Client: The target is the AlpA family phage regulatory protein from Antarcticimicrobium luteum.

Target sequence: MHPAHPHKDSLVRVSTLVEMLQRSRASIYRDINRGVFPKPLKLGNSSRWRLAEVEAYIECCAEDRDHD

Starting minibinder: SMTDVEMFARMAKVTKESLKLVNEGKFEEAKELFLKSVDIDIAFLKEQAEGDKSMKRLYSLYKQGKKAMEEGSPEIRNILKQMVKIMEN

Here is the predicted structure of the unmutated complex.
């Protein structure tokens, strides 16, 4: 059985971000409010992110680690 | 029609201003500001608390904060400081 493989166009919710980033929900909300983490797409009362956008964020963090 | 992200931001703003008012000795203003939305905030956090330690901690702190504001407890400053730390640090 092949595990699910979400598409780059997938919209992910904050609970998915918690799992992907291994960060608390509060810390993710903080970073959004600080402008450090991408702002969500607002779909009515729902916050969503494009999976590709989250993946790009992670890549930027890896590049910043390589500072200099 | 606020999202979770917008709700959290508003909660952080209210709590930070409440702490500022408490630090300035403006206790009645802090009480009015904090209690105005506290029941909505507690309900939101209760929904968020399942399976998340940070939201569970905030839920507990908001319930303590409500009680402390209603009773005029000297603990309110420390409770608000802990809330701000979670939401802004």
């Amino acid at each position: 059985m092949h595990p699910a493989h979400p598409h780059k166009d997938s919209l992910v919710r904050v609970s998915t971000l918690v799992e992907m980033l291994q960060r608390s929900r509060a810390s993710i909300y903080r970073d959004i409010n600080r402008g450090v983490f991408p702002k969500p797409l607002k779909l009515g009362n729902s916050s969503r992110w494009r999976l590709a956008e989250v993946e790009a964020y992670i890549e930027c963090c890896a590049e910043d680690r390589d500072h200099d | 029609s606020m999202t979770d992200v917008e709700m959290f931001a508003r909660m952080a703003k209210v709590t930070k201003e409440s702490l500022k008012l408490v630090n300035e000795g403006k206790f009645e203003e802090a009480k009015e500001l904090f209690l105005k939305s506290v029941d909505i905030d507690i309900a939101f956090l209760k929904e968020q608390a399942e399976g998340d330690k940070s939201m569970k901690r905030l839920y507990s702190l908001y319930k303590q904060g409500k009680k402390a504001m209603e009773e005029g407890s000297p603990e309110i400053r420390n409770i608000l400081k802990q809330m701000v730390k979670i939401m802004e640090n």

Consultant: Every structure and outcome here is a computed prediction, with no measured affinity behind it.

Client: Can a binder with V5A+E6K+F8P+D52E out-bind the starting design?

Consultant: No, it is predicted to fall far short, with no reliable placement on the target. In the binder's first helix, V5 nestles against target Y29, I32, P40 and W49, E6 forms a salt bridge with target K42, and F8 rests on target A26 and Y29. Alanine offers less surface, lysine reverses the charge and proline disrupts helices, so any could contribute. Binder D52, in a loop, originally hydrogen-bonds to the target's R25 backbone.

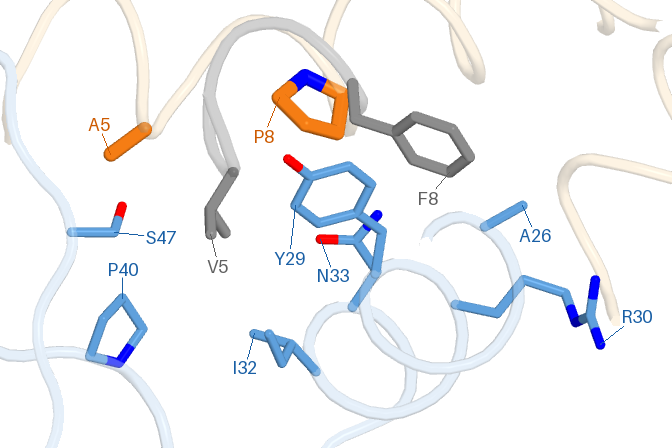
V5A and F8P on the earlier pose near target Y29 and I32, with old side chains gray, new ones orange and target residues blue. Here and below, any dashes link polar atoms that lie close in one sampled model; the text counts only contacts that most of the models share.

Client: Is D4Q+M87Y likely to gain or lose affinity?

Consultant: Likely to lose a great deal, and no dependable complex emerges. Binder D4 hydrogen-bonds to target Y29 and S47, which may require its short reach or its charge. Binder M87 only grazes target R30, though the bulkier tyrosine could also interfere.

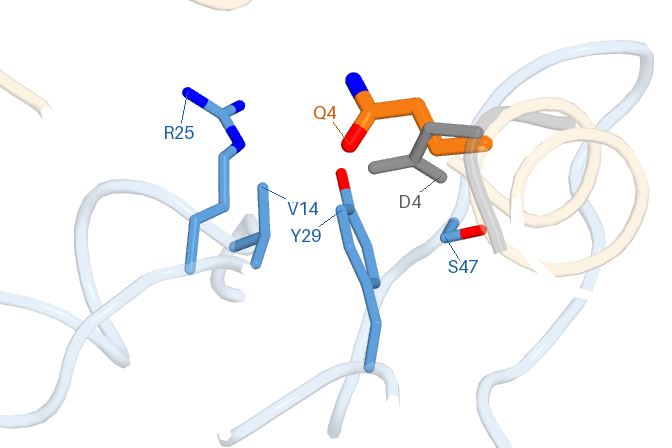
D4Q on the earlier pose, near target Y29 and S47.

Client: How does T3S+L45A+M83L+I86F look for binding?

Consultant: Poor; predicted binding deteriorates. Binder T3 lies against target K42, N45 and S46 and hydrogen-bonds to S47, whereas serine, a methyl group smaller, only brushes them. Binder F86 keeps a backbone hydrogen bond to target R30 and adds contact with A26, without rescuing the candidate. Binder positions 45 and 83 make no lasting target contact.

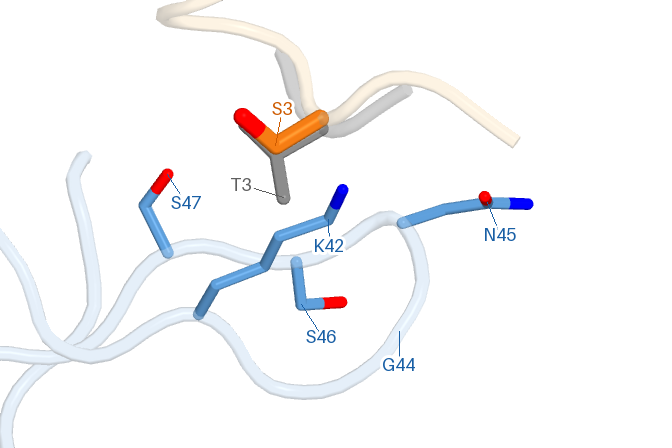
T3S beside target K42, N45 and S47.

Client: Is M2H+E6L+F8M+M87I deleterious to binding?

Consultant: Yes, severely in the prediction, which finds no convincing binding mode. Leucine cannot form E6's salt bridge to target K42, and methionine lacks the ring that F8 sets against target Y29. Binder M2 and M87 are peripheral, making them less likely culprits.

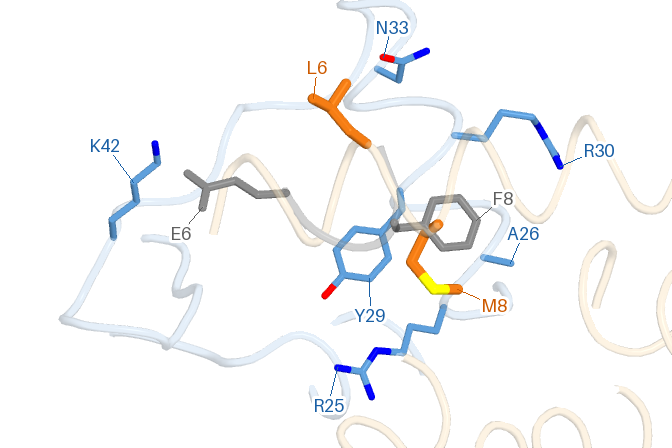
F8M and E6L near target A26, Y29 and K42.

Client: Can D4L+E6T+F8Y+E88Q out-bind the best design so far, still the original?

Consultant: No, it is predicted to be much weaker, with its position unresolved. Leucine cannot make D4's hydrogen bonds, threonine lacks E6's charge, and tyrosine adds a hydroxyl near target A26 and Y29. Binder E88 bonds to target R34 through its backbone, which glutamine could in principle also do.

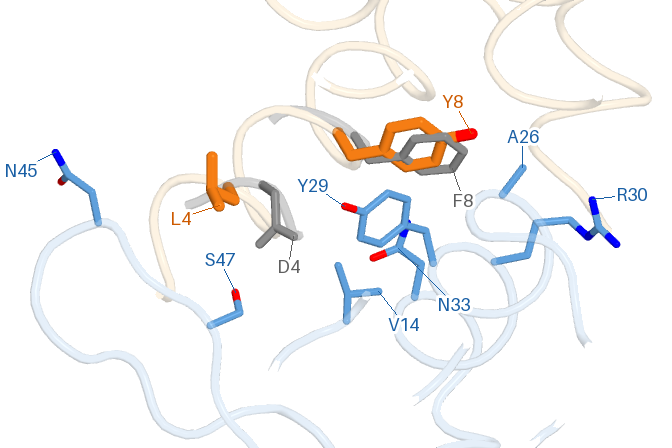
D4L and F8Y on the earlier pose, near target Y29 and S47.

Client: Should I expect S1Q+V5G+F8I+E88H to gain or lose affinity?

Consultant: Expect a large loss; the model cannot place it with confidence. Glycine removes V5's side chain from the target's hydrophobic patch and tends to loosen helices, while isoleucine replaces F8's flat ring with a branched shape. These seem likelier causes than the swaps at the binder's ends.

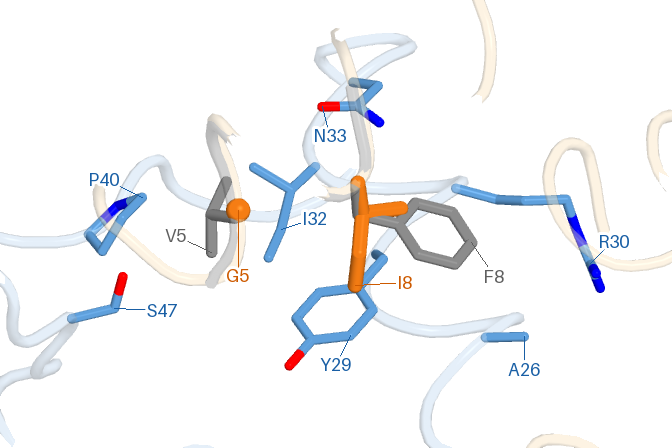
V5G and F8I on the earlier pose, near target Y29, I32 and P40.

Client: What is the binding outlook for F8V+Q48W?

Consultant: Very poor as modelled, with no trustworthy docking. Binder Q48, in the second helix, hydrogen-bonds to target R25 and Y29, and bulky tryptophan is unlikely to reproduce that. Valine also offers less surface than F8, so both swaps may disturb the contacts around target Y29.

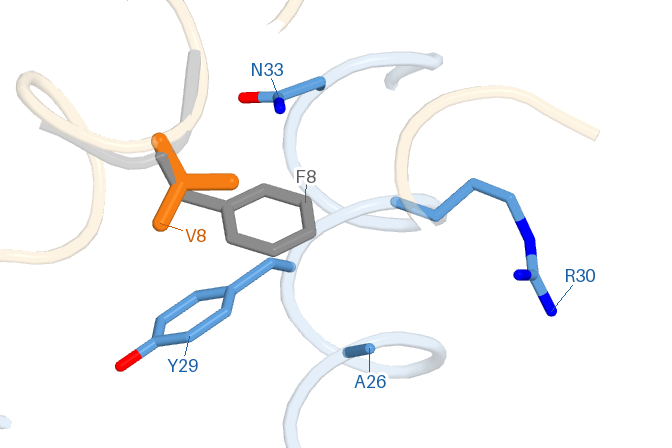
F8V near target A26 and Y29.

Client: Does L33A+E88V harm binding?

Consultant: No, it is predicted to help, and it becomes the best design so far. Binder position 33, in the second helix, has no persistent target contact either way. V88, in the fourth helix, retains the backbone hydrogen bond to target R34, so that bond needs no glutamate. The contacts do not explain the gain.

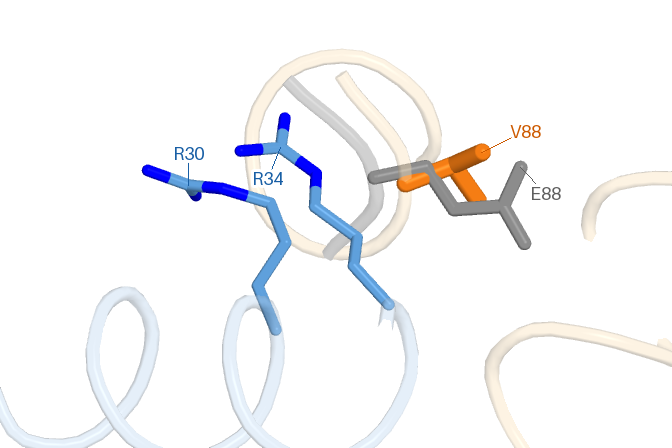
E88V near target R30 and R34.

Client: Building on that, can S54R+M87F out-bind it?

Consultant: No, it falls far short in the prediction and finds no secure position. Binder S54, in the third helix, hydrogen-bonds to the target's A26 backbone. Arginine would put a long, positive side chain near target R25, possibly causing crowding or repulsion. The added ring at binder position 87 may contribute too.

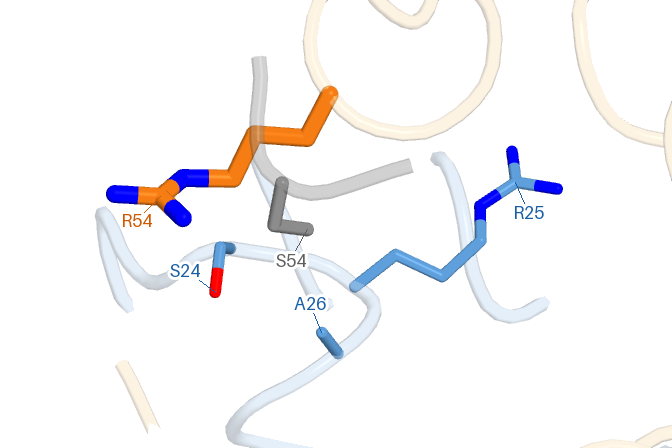
S54R near target S24, R25 and A26.

Client: Would D4Q+V5Q gain or lose affinity?

Consultant: It is expected to lose heavily, leaving no credible complex. Binder D4 again gives up its short acidic side chain, and a polar amide replaces V5 at the target's hydrophobic patch, where burying it is probably costly.

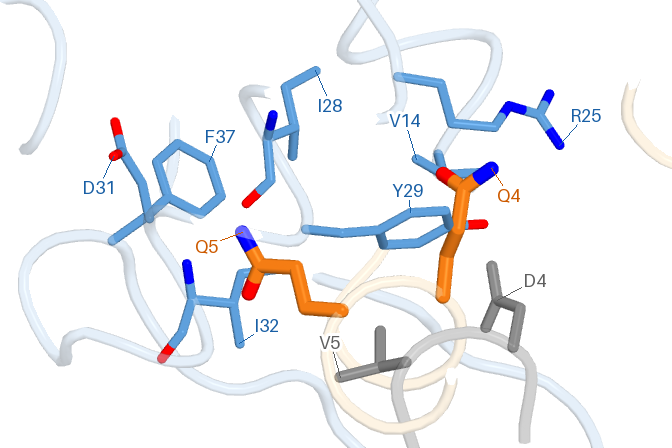
V5Q and D4Q on the earlier pose, near target Y29 and I32.

Client: How does binding look with T3D+D4E+E6A+S54D?

Consultant: Very poor, by prediction. Binder D3 still touches target K42 but loses N45. Binder E4 keeps the hydrogen bond to target Y29 but loses the one to S47, and A6 gives up the K42 salt bridge. Binder D54 bonds to target S24 instead of the A26 backbone. Adding acids near this arginine-rich surface seems no substitute for placing them precisely.

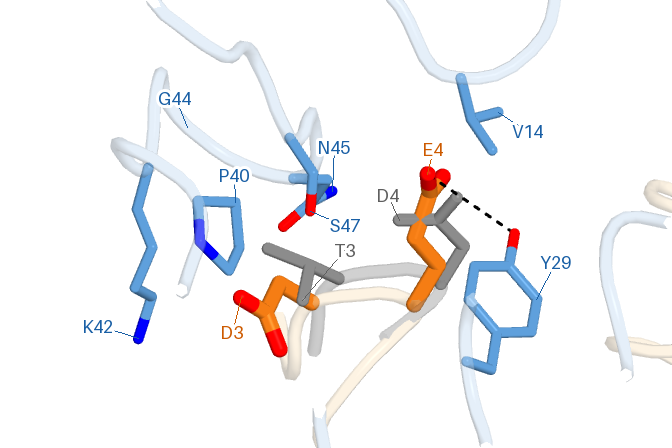
T3D and D4E near target Y29, K42 and S47.

Client: Is D4L+V5L+F8L+S54V detrimental to binding?

Consultant: Yes, strongly in the model, which settles on no clear arrangement. Binder positions 4 and 54 lose their hydrogen-bonding side chains. Positions 5 and 8 stay hydrophobic but change shape, so greasiness alone appears insufficient.

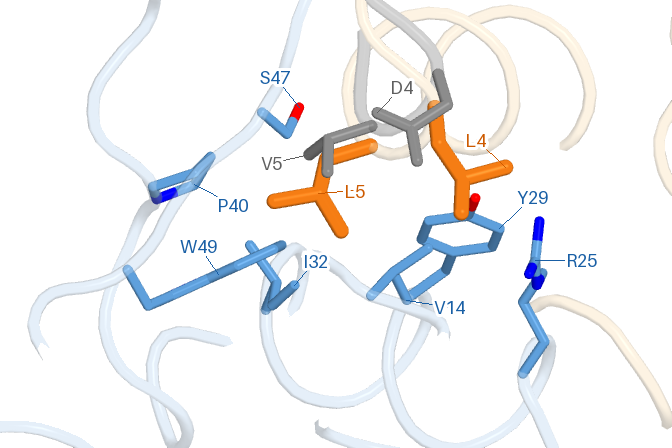
V5L and D4L on the earlier pose, near target Y29, I32 and W49.

Client: Can V5A+D41F+V88S+N89Q out-bind the best design so far?

Consultant: No, it is predicted to bind far less well, in a shifted pose. Binder A5 still meets target Y29 and I32 but no longer reaches P40 or W49. Binder D4 loses its bond to target Y29, E6 its contact with K42, and position 88 its bond to R34. New backbone hydrogen bonds and a salt bridge from binder D52 to target R25 do not compensate. Binder F41 stays off the interface.

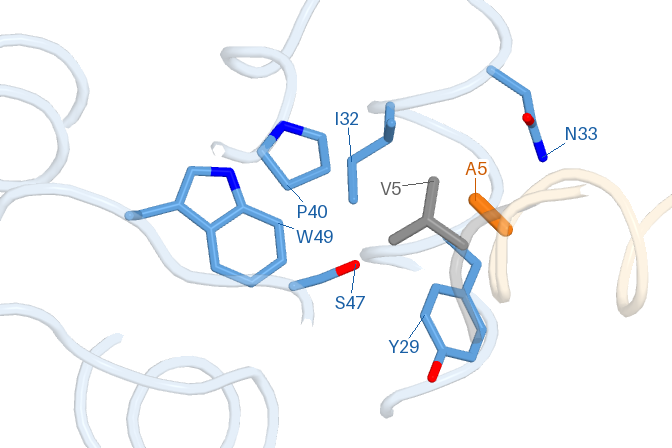
V5A near target Y29, I32, P40 and W49.

Client: Is affinity likely to rise or fall with A9I+D52F?

Consultant: Likely to fall sharply. Binder I9 makes fuller contact with target N33 than alanine does. Binder F52 still lies against target R25 but loses the hydrogen bond to its backbone, along with a negative charge that may complement the arginine. Either swap could be responsible.

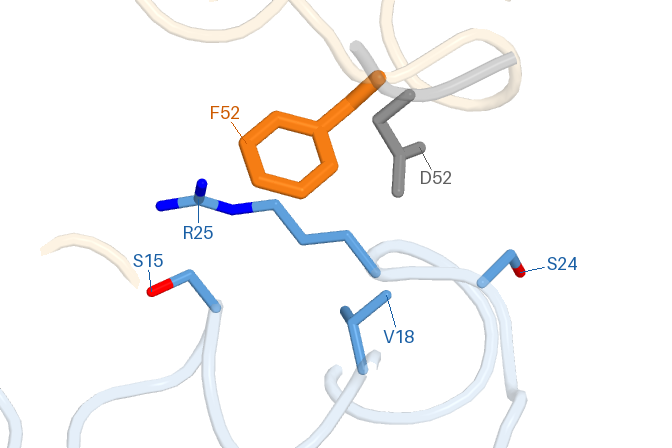
D52F near target S24 and R25.

Client: How does T3Q+N89K look?

Consultant: Poor; computed binding drops steeply. Binder Q3 skims the target around P40 to S47 without T3's close fit against K42 and N45. Binder K89 gains a backbone bond to target R34, but V5 loses target W49, E6 loses its close contact with K42, and D52 loses its bond to R25. The longer glutamine may unsettle its neighbors.

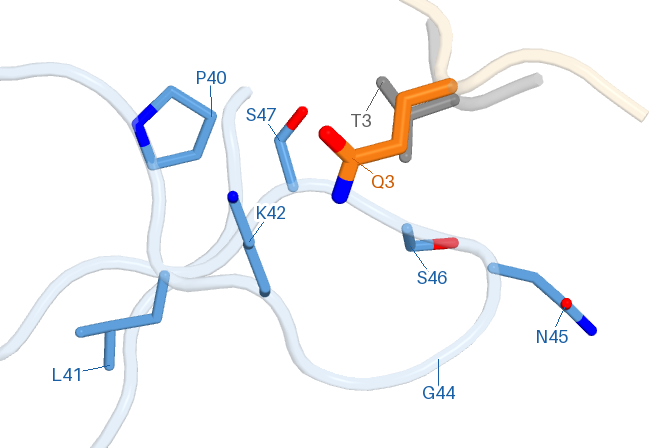
T3Q near target K42, N45 and S47.

Client: Is K53E+Y59W+E70K+M83L deleterious to binding?

Consultant: No, it is predicted to be advantageous and becomes the best design so far. These positions, in the binder's third and fourth helices, have no sustained target contact before or after. The swaps might adjust helix packing or charge distribution, but the contacts offer no explanation, and none can be credited alone.

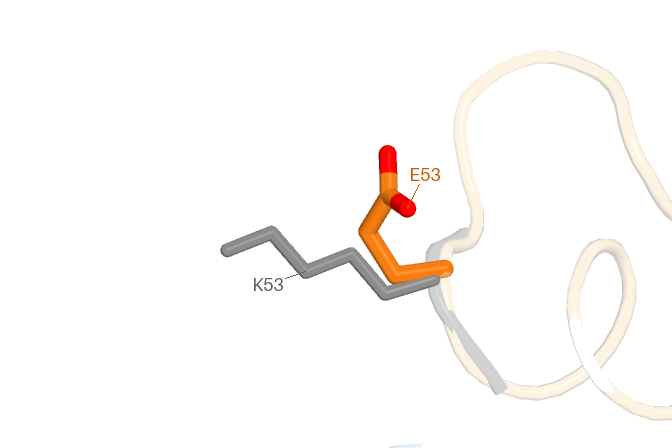
K53E, with no target residue close enough to be drawn.

Client: With those kept, can D4E+D52E bind more tightly?

Consultant: No, it is predicted to fall short. Both swaps preserve charge and add one carbon. Binder E4 touches target V14 and Y29 but loses the hydrogen bonds to Y29 and S47. Binder E52 makes a bond to the target's R25 backbone that D52 now lacks. That points to position 4, where length seems to matter.

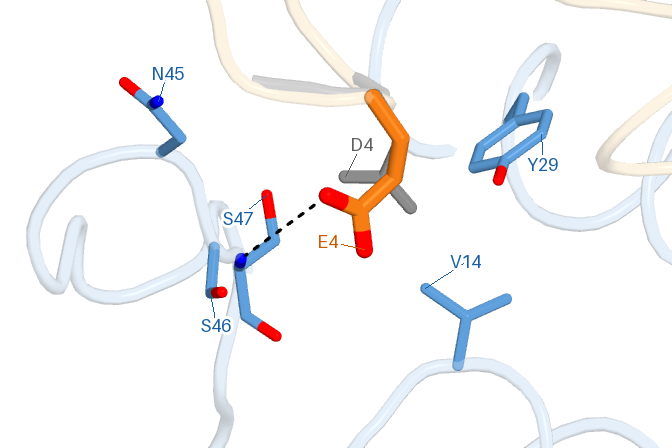
D4E near target V14, Y29 and S47.

Client: Is S1D+T3S+V5S+S54I likely to gain or lose affinity?

Consultant: Likely to lose a lot, with the binding mode left uncertain. Serine trims binder T3 and makes position 5 small and polar. Isoleucine removes the hydroxyl from binder S54, which now bonds to the backbone of both target R25 and A26. Binder S1 has only glancing contacts to lose.

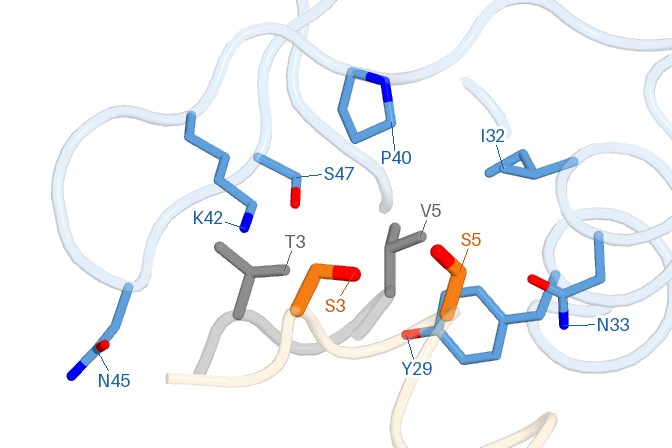
V5S and T3S near target Y29, I32, K42 and N45.

Client: And how does S1D+D4N+V5I+S54K look for binding?

Consultant: Very poor in the prediction, without a well-defined complex. Asparagine keeps D4's size but drops its charge, isoleucine enlarges V5, and lysine brings bulk and positive charge near target R25. Even the mild-looking swaps may matter, though their effects cannot be separated.

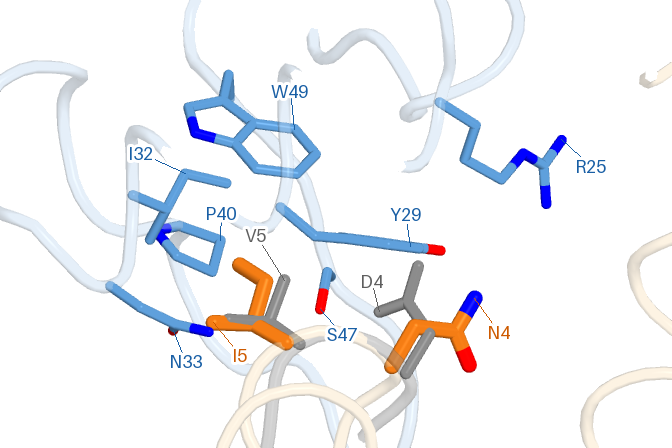
V5I and D4N on the earlier pose, near target Y29, I32 and S47.

Client: Which design is best overall?

Consultant: The one carrying L33A+E88V and K53E+Y59W+E70K+M83L. It is predicted to bind far better than the start, with a confidently modelled interface.

Final sequence: SMTDVEMFARMAKVTKESLKLVNEGKFEEAKEAFLKSVDIDIAFLKEQAEGDESMKRLWSLYKQGKKAMKEGSPEIRNILKQLVKIMVN

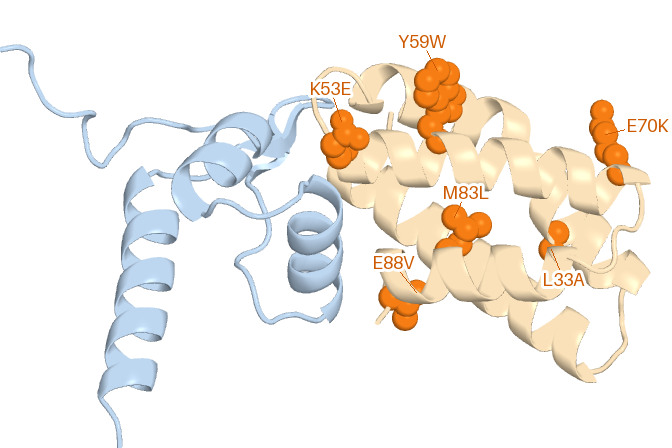
The final complex, with the target pale blue, the binder pale orange and side chains that differ from the start as orange spheres.

Client: What does this target want from a binder?

Consultant: The predictions favor keeping the contacts around target Y29. On the binder, that means threonine at 3 against target K42 and N45, aspartate at 4 bonding to Y29 and S47, valine at 5 against Y29, I32, P40 and W49, glutamate at 6 pairing with K42, and phenylalanine at 8 on A26 and Y29.

They also favor retaining binder Q48, D52, S54 and M55 around target R25 and A26, with small, polar serine reaching the target's backbone and methionine supplying nonpolar contact. Binder I86 adds a backbone bond to target R30.

They disfavor resizing the first helix's contact residues, removing its acids, making position 5 polar or enlarging position 54. Because swaps always come in groups, these preferences are inferences, and both predicted gains come from leaving those central residues intact while changing positions at or beyond the interface's edge.